Tuning a minibinder against archaeal RepA

The binder covers a surface of the archaeal replication protein RepA made of a helix rich in tyrosines and aliphatic side chains, neighbouring strands that carry arginines, and nearby loops. It is an 85-residue, three-helix minibinder with a long loop after its first helix. All structures and outcomes here come from computer prediction, and none is measured in the laboratory.

Target: MPRRMTAKVVRLNEIHTATRVAVIGAIIHKDDDKITIDDGTGPVDVMLSQDVPYEVKDVVRVIGRAYGSTIEAEIVQDANGINTDLYKRALGIIQTYHEY

Starting binder: SIKEVKRRFRRFLRKEKSKMKEILEENGFSDFPEDEFNEDSEEDLLELIIMAVAASNKEEDLKQAKDYLKALEEIEEEMKREKEQ

Predicted structure:
């Protein structure tokens, strides 16, 4: 099998900066074949190959391939236990780390 | 120098990798890629520490999460100081 590409941890408005991304956001809309998530910088559509057991208002972590302003989901998991303030704070530091 | 600060931080992340993975697994985030983890993959290590900070809900992990957050804040401060020279 080919080596899996590493997912870049990004805000939703930054998914265009990588081929494979890791994001966290709240579901604001759900259809049969997609969910729409927002982290304060979105929204972003996440295309699903199978239904997920999550609903609007749930917070999810998504790993997938970015295509323009959409994500093709590979993994969708429950992230309601995430401290979003700490997540944003840590991610902000990592952005500074990359800039220097 | 910035290069030395980052090199020291990467060494720290590699040292803490196993503990951070354990914390994530205990808190429901065990879907990280297989152990074919590329040791040159700074992005994997950076995601790991972000999640270790934000995903820790168990009492025994909260202290460690605070220490990791402090380490992040210290590296940011060191880099800013180096840039100001």
């Amino acid at each position: 099998m080919p080596r899996r590409m590493t997912a870049k941890v990004v805000r939703l408005n930054e998914i265009h900066t990588a081929t494979r991304v890791a994001v966290i956001g709240a579901i604001i809309h759900k259809d049969d074949d997609k969910i729409t998530i927002d982290d304060g910088t979105g929204p972003v559509d996440v295309m699903l190959s199978q239904d997920v057991p999550y609903e609007v208002k749930d917070v999810v972590r998504v790993i997938g391939r970015a295509y323009g302003s959409t994500i093709e989901a590979e993994i969708v998991q429950d992230a309601n236990g995430i401290n979003t303030d700490l997540y944003k704070r840590a991610l902000g530091i990592i952005q500074t780390y990359h800039e220097y | 120098s910035i290069k030395e600060v980052k090199r020291r931080f990467r060494r720290f992340l590699r040292k803490e990798k196993s503990k951070m993975k354990e914390i994530l697994e205990e808190n429901g985030f065990s879907d990280f890629p297989e152990d074919e983890f590329n040791e040159d993959s700074e992005e994997d290590l950076l995601e790991l520490i972000i999640m270790a900070v934000a995903a820790s809900n168990k009492e025994e992990d909260l202290k460690q999460a605070k220490d990791y957050l402090k380490a992040l804040e210290e590296i940011e401060e060191e880099m800013k100081r180096e840039k100001e020279q």

Each design makes substitutions in the running best binder and is compared with it. Residues belong to the binder unless marked as the target's.

The first design combines Asp31Pro, Phe32Ile, Glu42Gln and Glu43Gln. Asp31 grazes target Gln77, Phe32 rests on target Arg61, and the glutamates hydrogen-bond to target Tyr97 and His98 respectively. Predicted binding is reduced. Gln42 keeps its bond, but Gln43 retains only contact with target Lys8, and Ile32 makes weak contact. Removing negative charge near a basic surface may contribute.

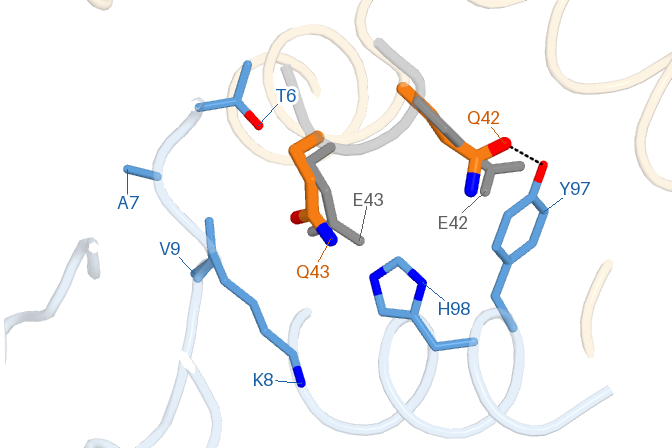
Glu43Gln and Glu42Gln near target Lys8, Tyr97 and His98, with old side chains gray, new ones orange and target residues blue. Dashes in these pictures mark polar contacts in a single prediction; some don't hold up in repeat predictions, and the text doesn't count them.

Next come Glu34Met, at a loop residue brushing target Arg4, and Met79Ala, where helix 3 lies against target Tyr97 and Tyr100. Predicted affinity holds level, and the starting binder stays. Met34 makes no lasting contact and Ala79 reaches only the latter tyrosine, suggesting that a long side chain at 79 is dispensable.

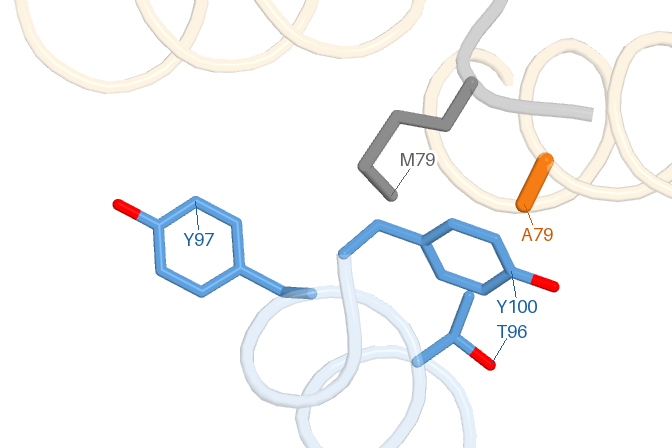
Met79Ala beside target Thr96, Tyr97 and Tyr100.

Arg10Leu and Asp31Tyr alter marginal contacts, while Met51Asp and Leu72Ile change helical residues: Met51 nestles against target Ile24, Ile82 and Tyr87, and Leu72 against target Ala90 and Ile93. Predicted affinity falls sharply. Asp51 hardly engages, and Ile72 trades target Ala90 for Ile94. A carboxylate facing a hydrophobic patch is the likeliest problem, since it gives up water for little return.

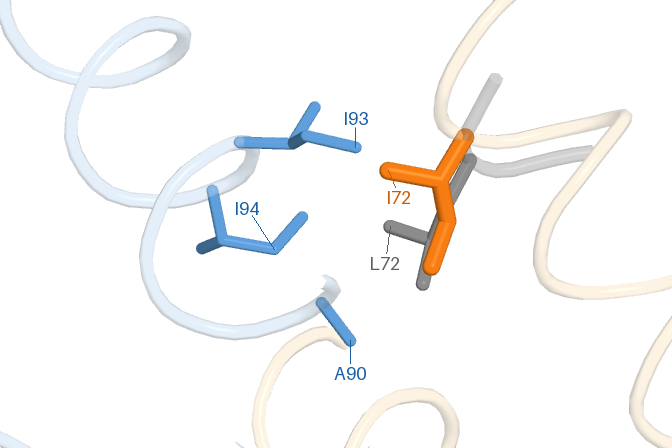
Leu72Ile with target Ala90, Ile93 and Ile94.

Another design joins Lys6Phe, Leu72Val, Glu76Gly and Lys83Arg. Lys6 hydrogen-bonds to the backbone of target Tyr97 and Tyr100, Leu72 and Glu76 meet target Ile93, and Lys83 meets target Tyr100. The result is much less likely to bind, by the model. Phe6 touches both tyrosines but cannot make the lysine's bonds, and positions 76 and 83 largely disengage. Glycine may also weaken helix 3.

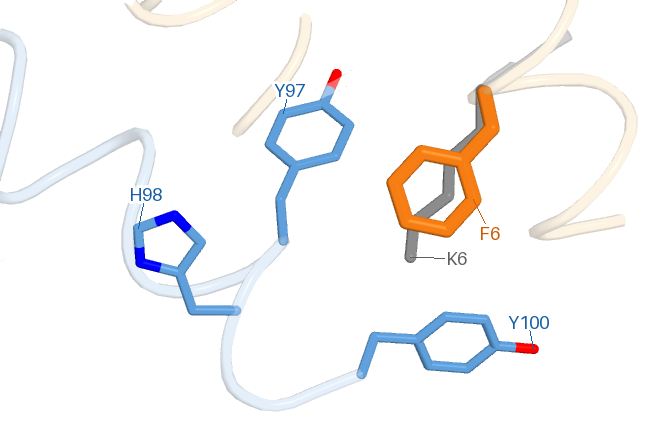
Lys6Phe near target Tyr97, His98 and Tyr100.

Asp31Val and Phe32Ile revisit the loop residues beside target Gln77 and Arg61. Predicted binding is essentially unchanged, so neither is kept. Both new side chains only skim target Arg61, while Pro33 finds target Ile75. Ile32 is tolerated here, which points to the other substitutions for the first design's loss.

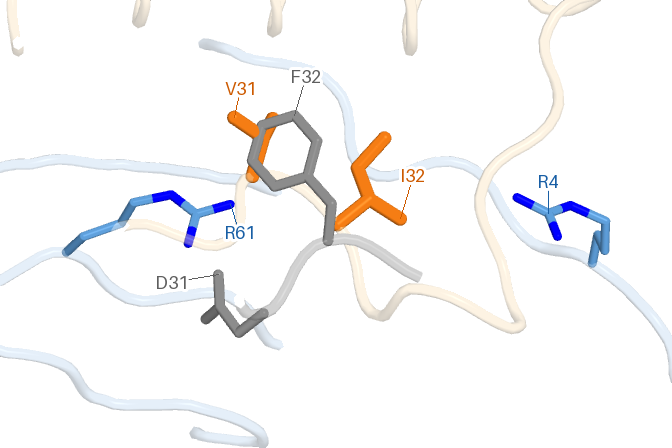
Asp31Val and Phe32Ile near target Arg4 and Arg61, with the old binder laid onto the new pose.

Now Asp31Glu, Glu36Asp, Met51Leu and Ser56Ala go in together. The two acids graze target Gln77 and Arg3, Met51 occupies its hydrophobic patch, and Ser56 has no regular partner. Predicted binding is improved, and all four enter the running best. Asp36 forms a salt bridge with target Arg20, despite lying near target Glu74, and Leu51 settles against target Arg61 and Tyr87. The new charge pair or the leucine's fit could be responsible.

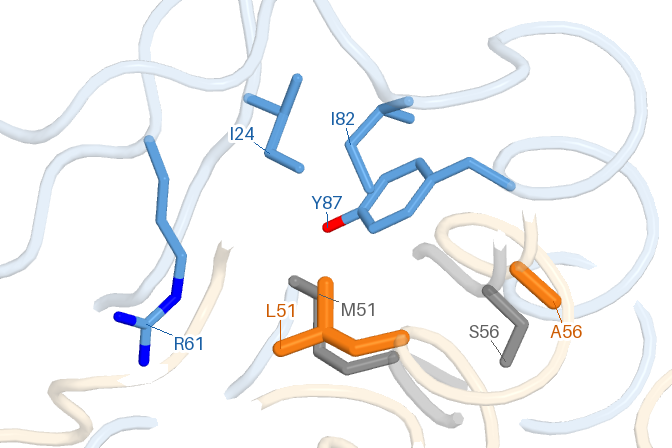
Met51Leu and Ser56Ala, with target Ile24, Arg61, Ile82 and Tyr87.

Phe29Ile and Leu51Phe follow. Phe29 spreads over target Arg61, Gln77, Ala79 and Ile82, and Leu51 shares that arginine. The pair is expected to hurt and is dropped. Phe51 adds contact with target Ile24 and Ile82, but Ile29 mostly lifts away, and Asn57 loses its bond to the backbone of target Gly81. Extra bulk at 51 seems unable to replace the ring at 29.

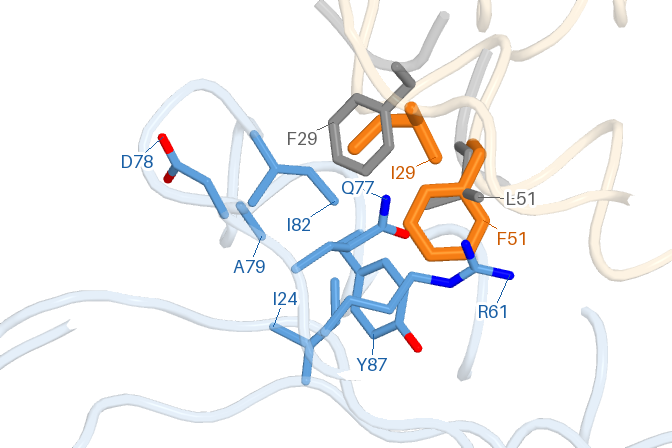
Leu51Phe and Phe29Ile among target Ile24, Arg61, Ala79, Ile82 and Tyr87.

Asp35Ser changes a loop residue just within reach of target Arg4, and Lys70Arg a helix 3 residue with no steady partner. Predicted affinity rises, and both are carried forward. Neither new residue holds the target, so the effect is probably indirect, through loop shape. The backbones of Glu31 and Phe32 now hydrogen-bond to target Gln77 and Arg61. Asp36 leaves target Arg20 and pairs with target Arg4, while Glu34 bridges both.

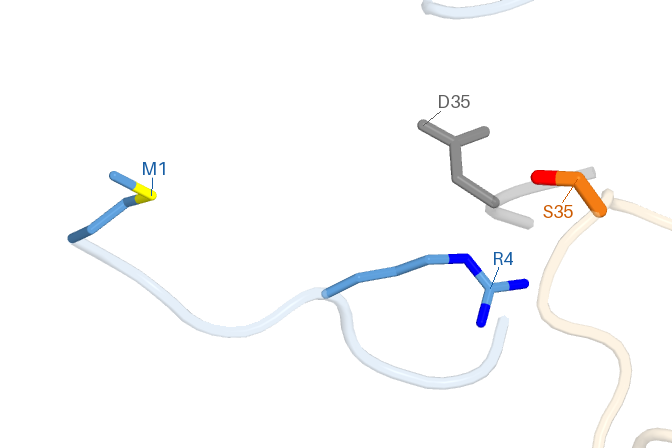
Asp35Ser near target Met1 and Arg4.

The next design carries Phe32Glu, Asp44Phe, Glu47Trp and Ala54Tyr. Phe32 now contacts target Arg61, Gln77, Ala79 and Ile82. On helix 2, Asp44 skims target Thr6, Glu47 forms a salt bridge with target Arg61, and Ala54 sits against target Tyr87. Predicted binding is greatly reduced. Glu32 detaches, Trp47 touches the arginine without balancing its charge, and the binder shifts, perhaps pushed by the large rings at 47 and 54.

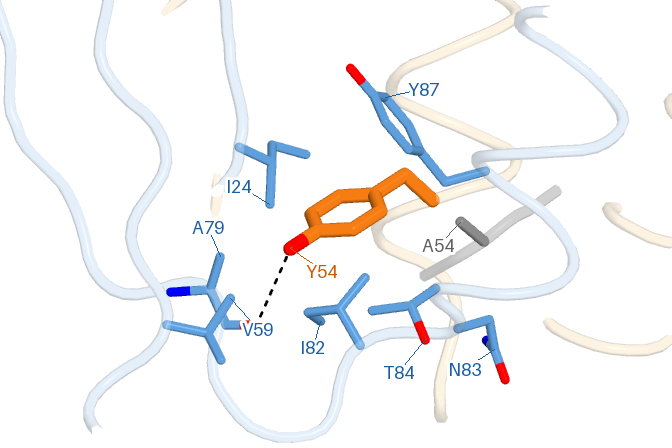
Ala54Tyr among target Ile24, Ile82, Asn83 and Tyr87.

Ala55Ser and Met79Leu alter a faint contact with target Ile82 and the contact with target Tyr97 and Tyr100. They are expected neither to help nor to hurt, and the running best stands. Both new residues keep the old partners, consistent with their similar sizes.

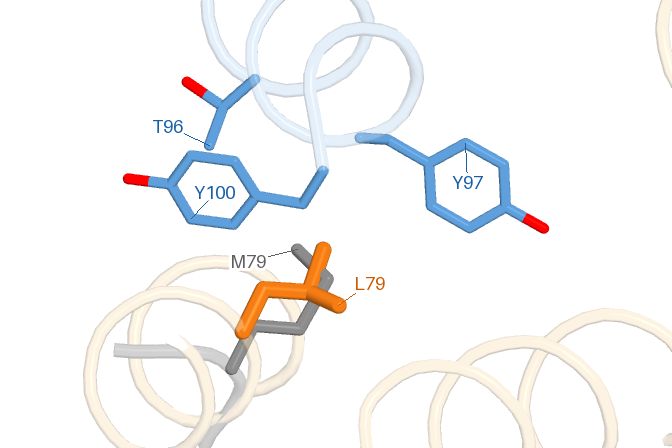
Met79Leu against target Thr96, Tyr97 and Tyr100.

Phe32Asp, Glu42Lys, Glu73Gln and Met79Phe are tried together. They replace the loop's well-seated ring, a hydrogen bond to target Tyr97, a salt bridge to target Arg89 and the methionine beside the target's tyrosines. By the model, binding becomes far less likely. Asp32 turns to target Arg20 and Ile63, and both glutamates' polar bonds vanish. The new salt bridge and Phe79's added contact with target Thr96 apparently cannot compensate.

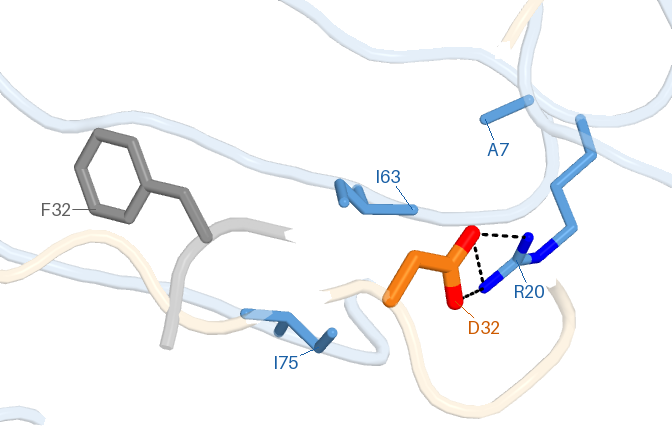
Phe32Asp near target Arg20, Ile63 and Ile75, with the old binder laid onto the new pose.

Phe29Asp, Glu31Asp, Asp36Asn and Glu73Met come next. Phe29 covers target Ala79, Gly81 and Ile82, Glu31 bonds through its backbone to target Gln77, and Asp36 and Glu73 pair with target Arg4 and Arg89. Predicted affinity drops steeply. Asp31 keeps its bond, but both salt bridges go, Asp29 leaves the patch and Phe32 loses contacts too. The two rings may support each other.

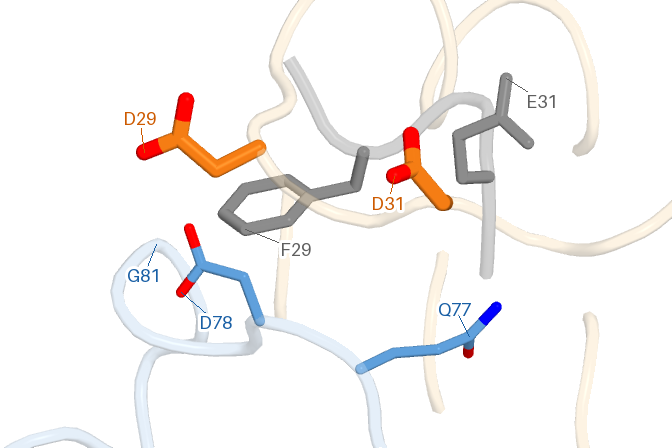
Phe29Asp and Glu31Asp near target Gln77, Asp78 and Gly81, with the old binder laid onto the new pose.

Glu34Phe, Leu72Tyr, Glu73Gln and Glu76Trp replace the acids paired with target Arg4, Arg20 and Arg89 and the residues lying on target Ile93. This set is expected to hurt badly. Tyr72 and Trp76 find new partners along the target helix, but the salt bridges disappear and Lys6 loses its bond to target Tyr97. Bulk on helix 3 may disturb helix 1, adding to the cost of the missing charges.

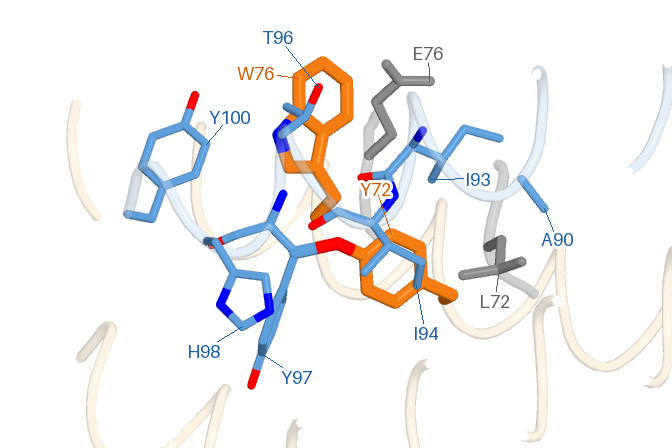
Leu72Tyr and Glu76Trp along the target helix, including Ile93, Ile94 and Tyr97, with Tyr100 beyond.

Another design combines Phe29Tyr, Glu43Asp, Leu46Phe and Asn57His. Phe29 and Asn57 both meet target Gly81, Glu43 bonds to target His98, and Leu46 lies on target Ile94 and Tyr97. Predicted binding stays about the same, and none is adopted. Tyr29 adds bonds to the backbone of target Asn80 and Ile82, and Phe46 reaches target His98. These gains may offset the hydrogen bonds lost at 42, 43 and 57.

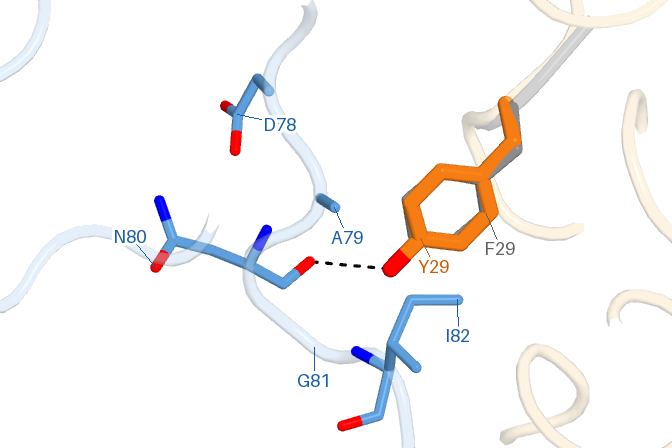
Phe29Tyr beside target Ala79, Asn80, Gly81 and Ile82.

Arg14Lys, on helix 1 with no steady target contact, accompanies Met79Leu at target Tyr97 and Tyr100. Predicted affinity is level, leaving the running best in place. Lys14 stays unengaged, and leucine appears to do the methionine's job.

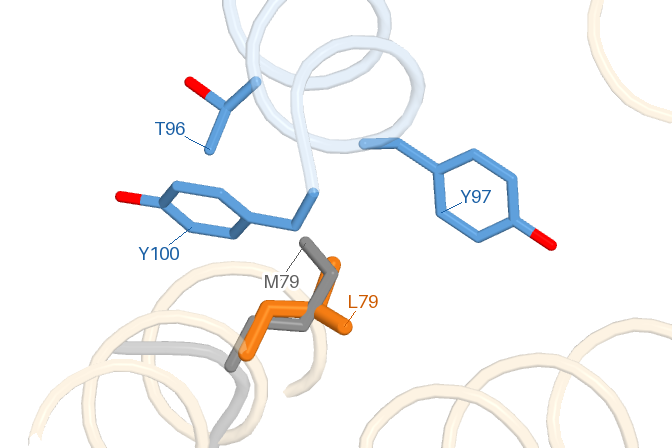
Met79Leu with target Thr96, Tyr97 and Tyr100.

Asp67Arg reverses the charge of a helix 3 residue clear of the target, again with Met79Leu at the same tyrosines. The model finds binding about equally likely, so neither is retained. Leu79 keeps both contacts, and Arg67 makes none, which probably explains why its charge matters little.

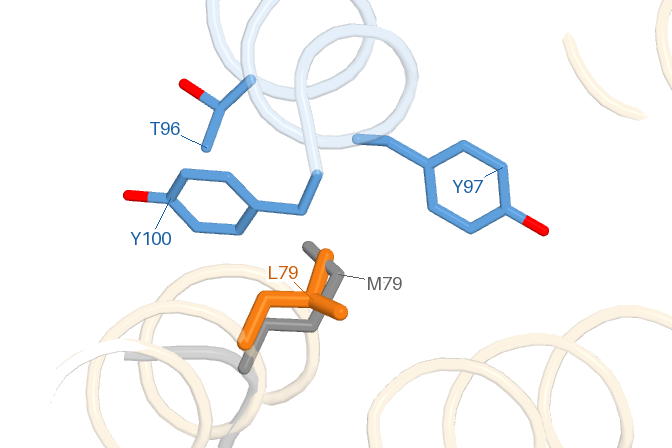
Met79Leu next to target Thr96, Tyr97 and Tyr100.

The overall best carries Asp31Glu, Asp35Ser, Glu36Asp, Met51Leu, Ser56Ala and Lys70Arg. Its modelled interface is confident, and it is predicted to bind far better than the start.

Final binder: SIKEVKRRFRRFLRKEKSKMKEILEENGFSEFPESDFNEDSEEDLLELIILAVAAANKEEDLKQAKDYLRALEEIEEEMKREKEQ

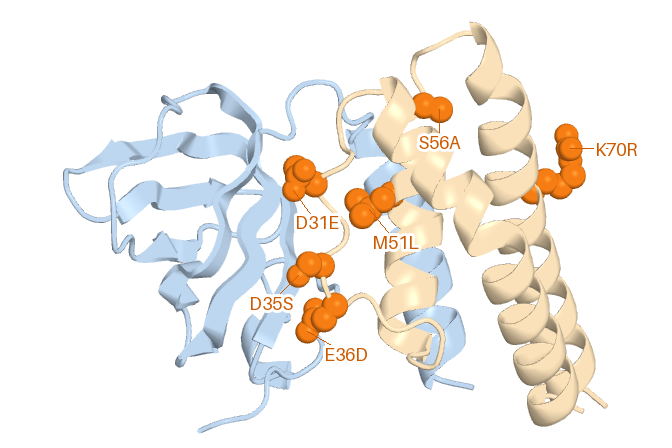
The whole final complex, with the target pale blue, the binder pale orange and side chains that differ from the start as orange spheres.

Against this target, the predictions favor a hydrophobic centre bordered by acids. On helix 2, Leu46 and Ile50 cover the target helix, with a medium hydrophobic residue at 51 and a small one at 54. Leu72 lies on target Ala90 and Ile93, and Lys6 bonds to the backbone of target Tyr97 and Tyr100. Position 79 is forgiving, accepting methionine, leucine or alanine.

In the loop, the predictions favor an aromatic ring at 29 and, once the loop is seated, phenylalanine at 32, with backbone bonds to target Arg61 and Gln77. Acids at 34, 36, 47 and 73 answer target Arg4, Arg20, Arg61 and Arg89, and those at 42 and 43 reach target Tyr97 and His98. Designs fare worse in the model when they neutralize these acids, put charge at 29, 32 or 51, or crowd 47, 54, 72 and 76 with large rings. Those substitutions all come in groups, so their individual costs remain inferences.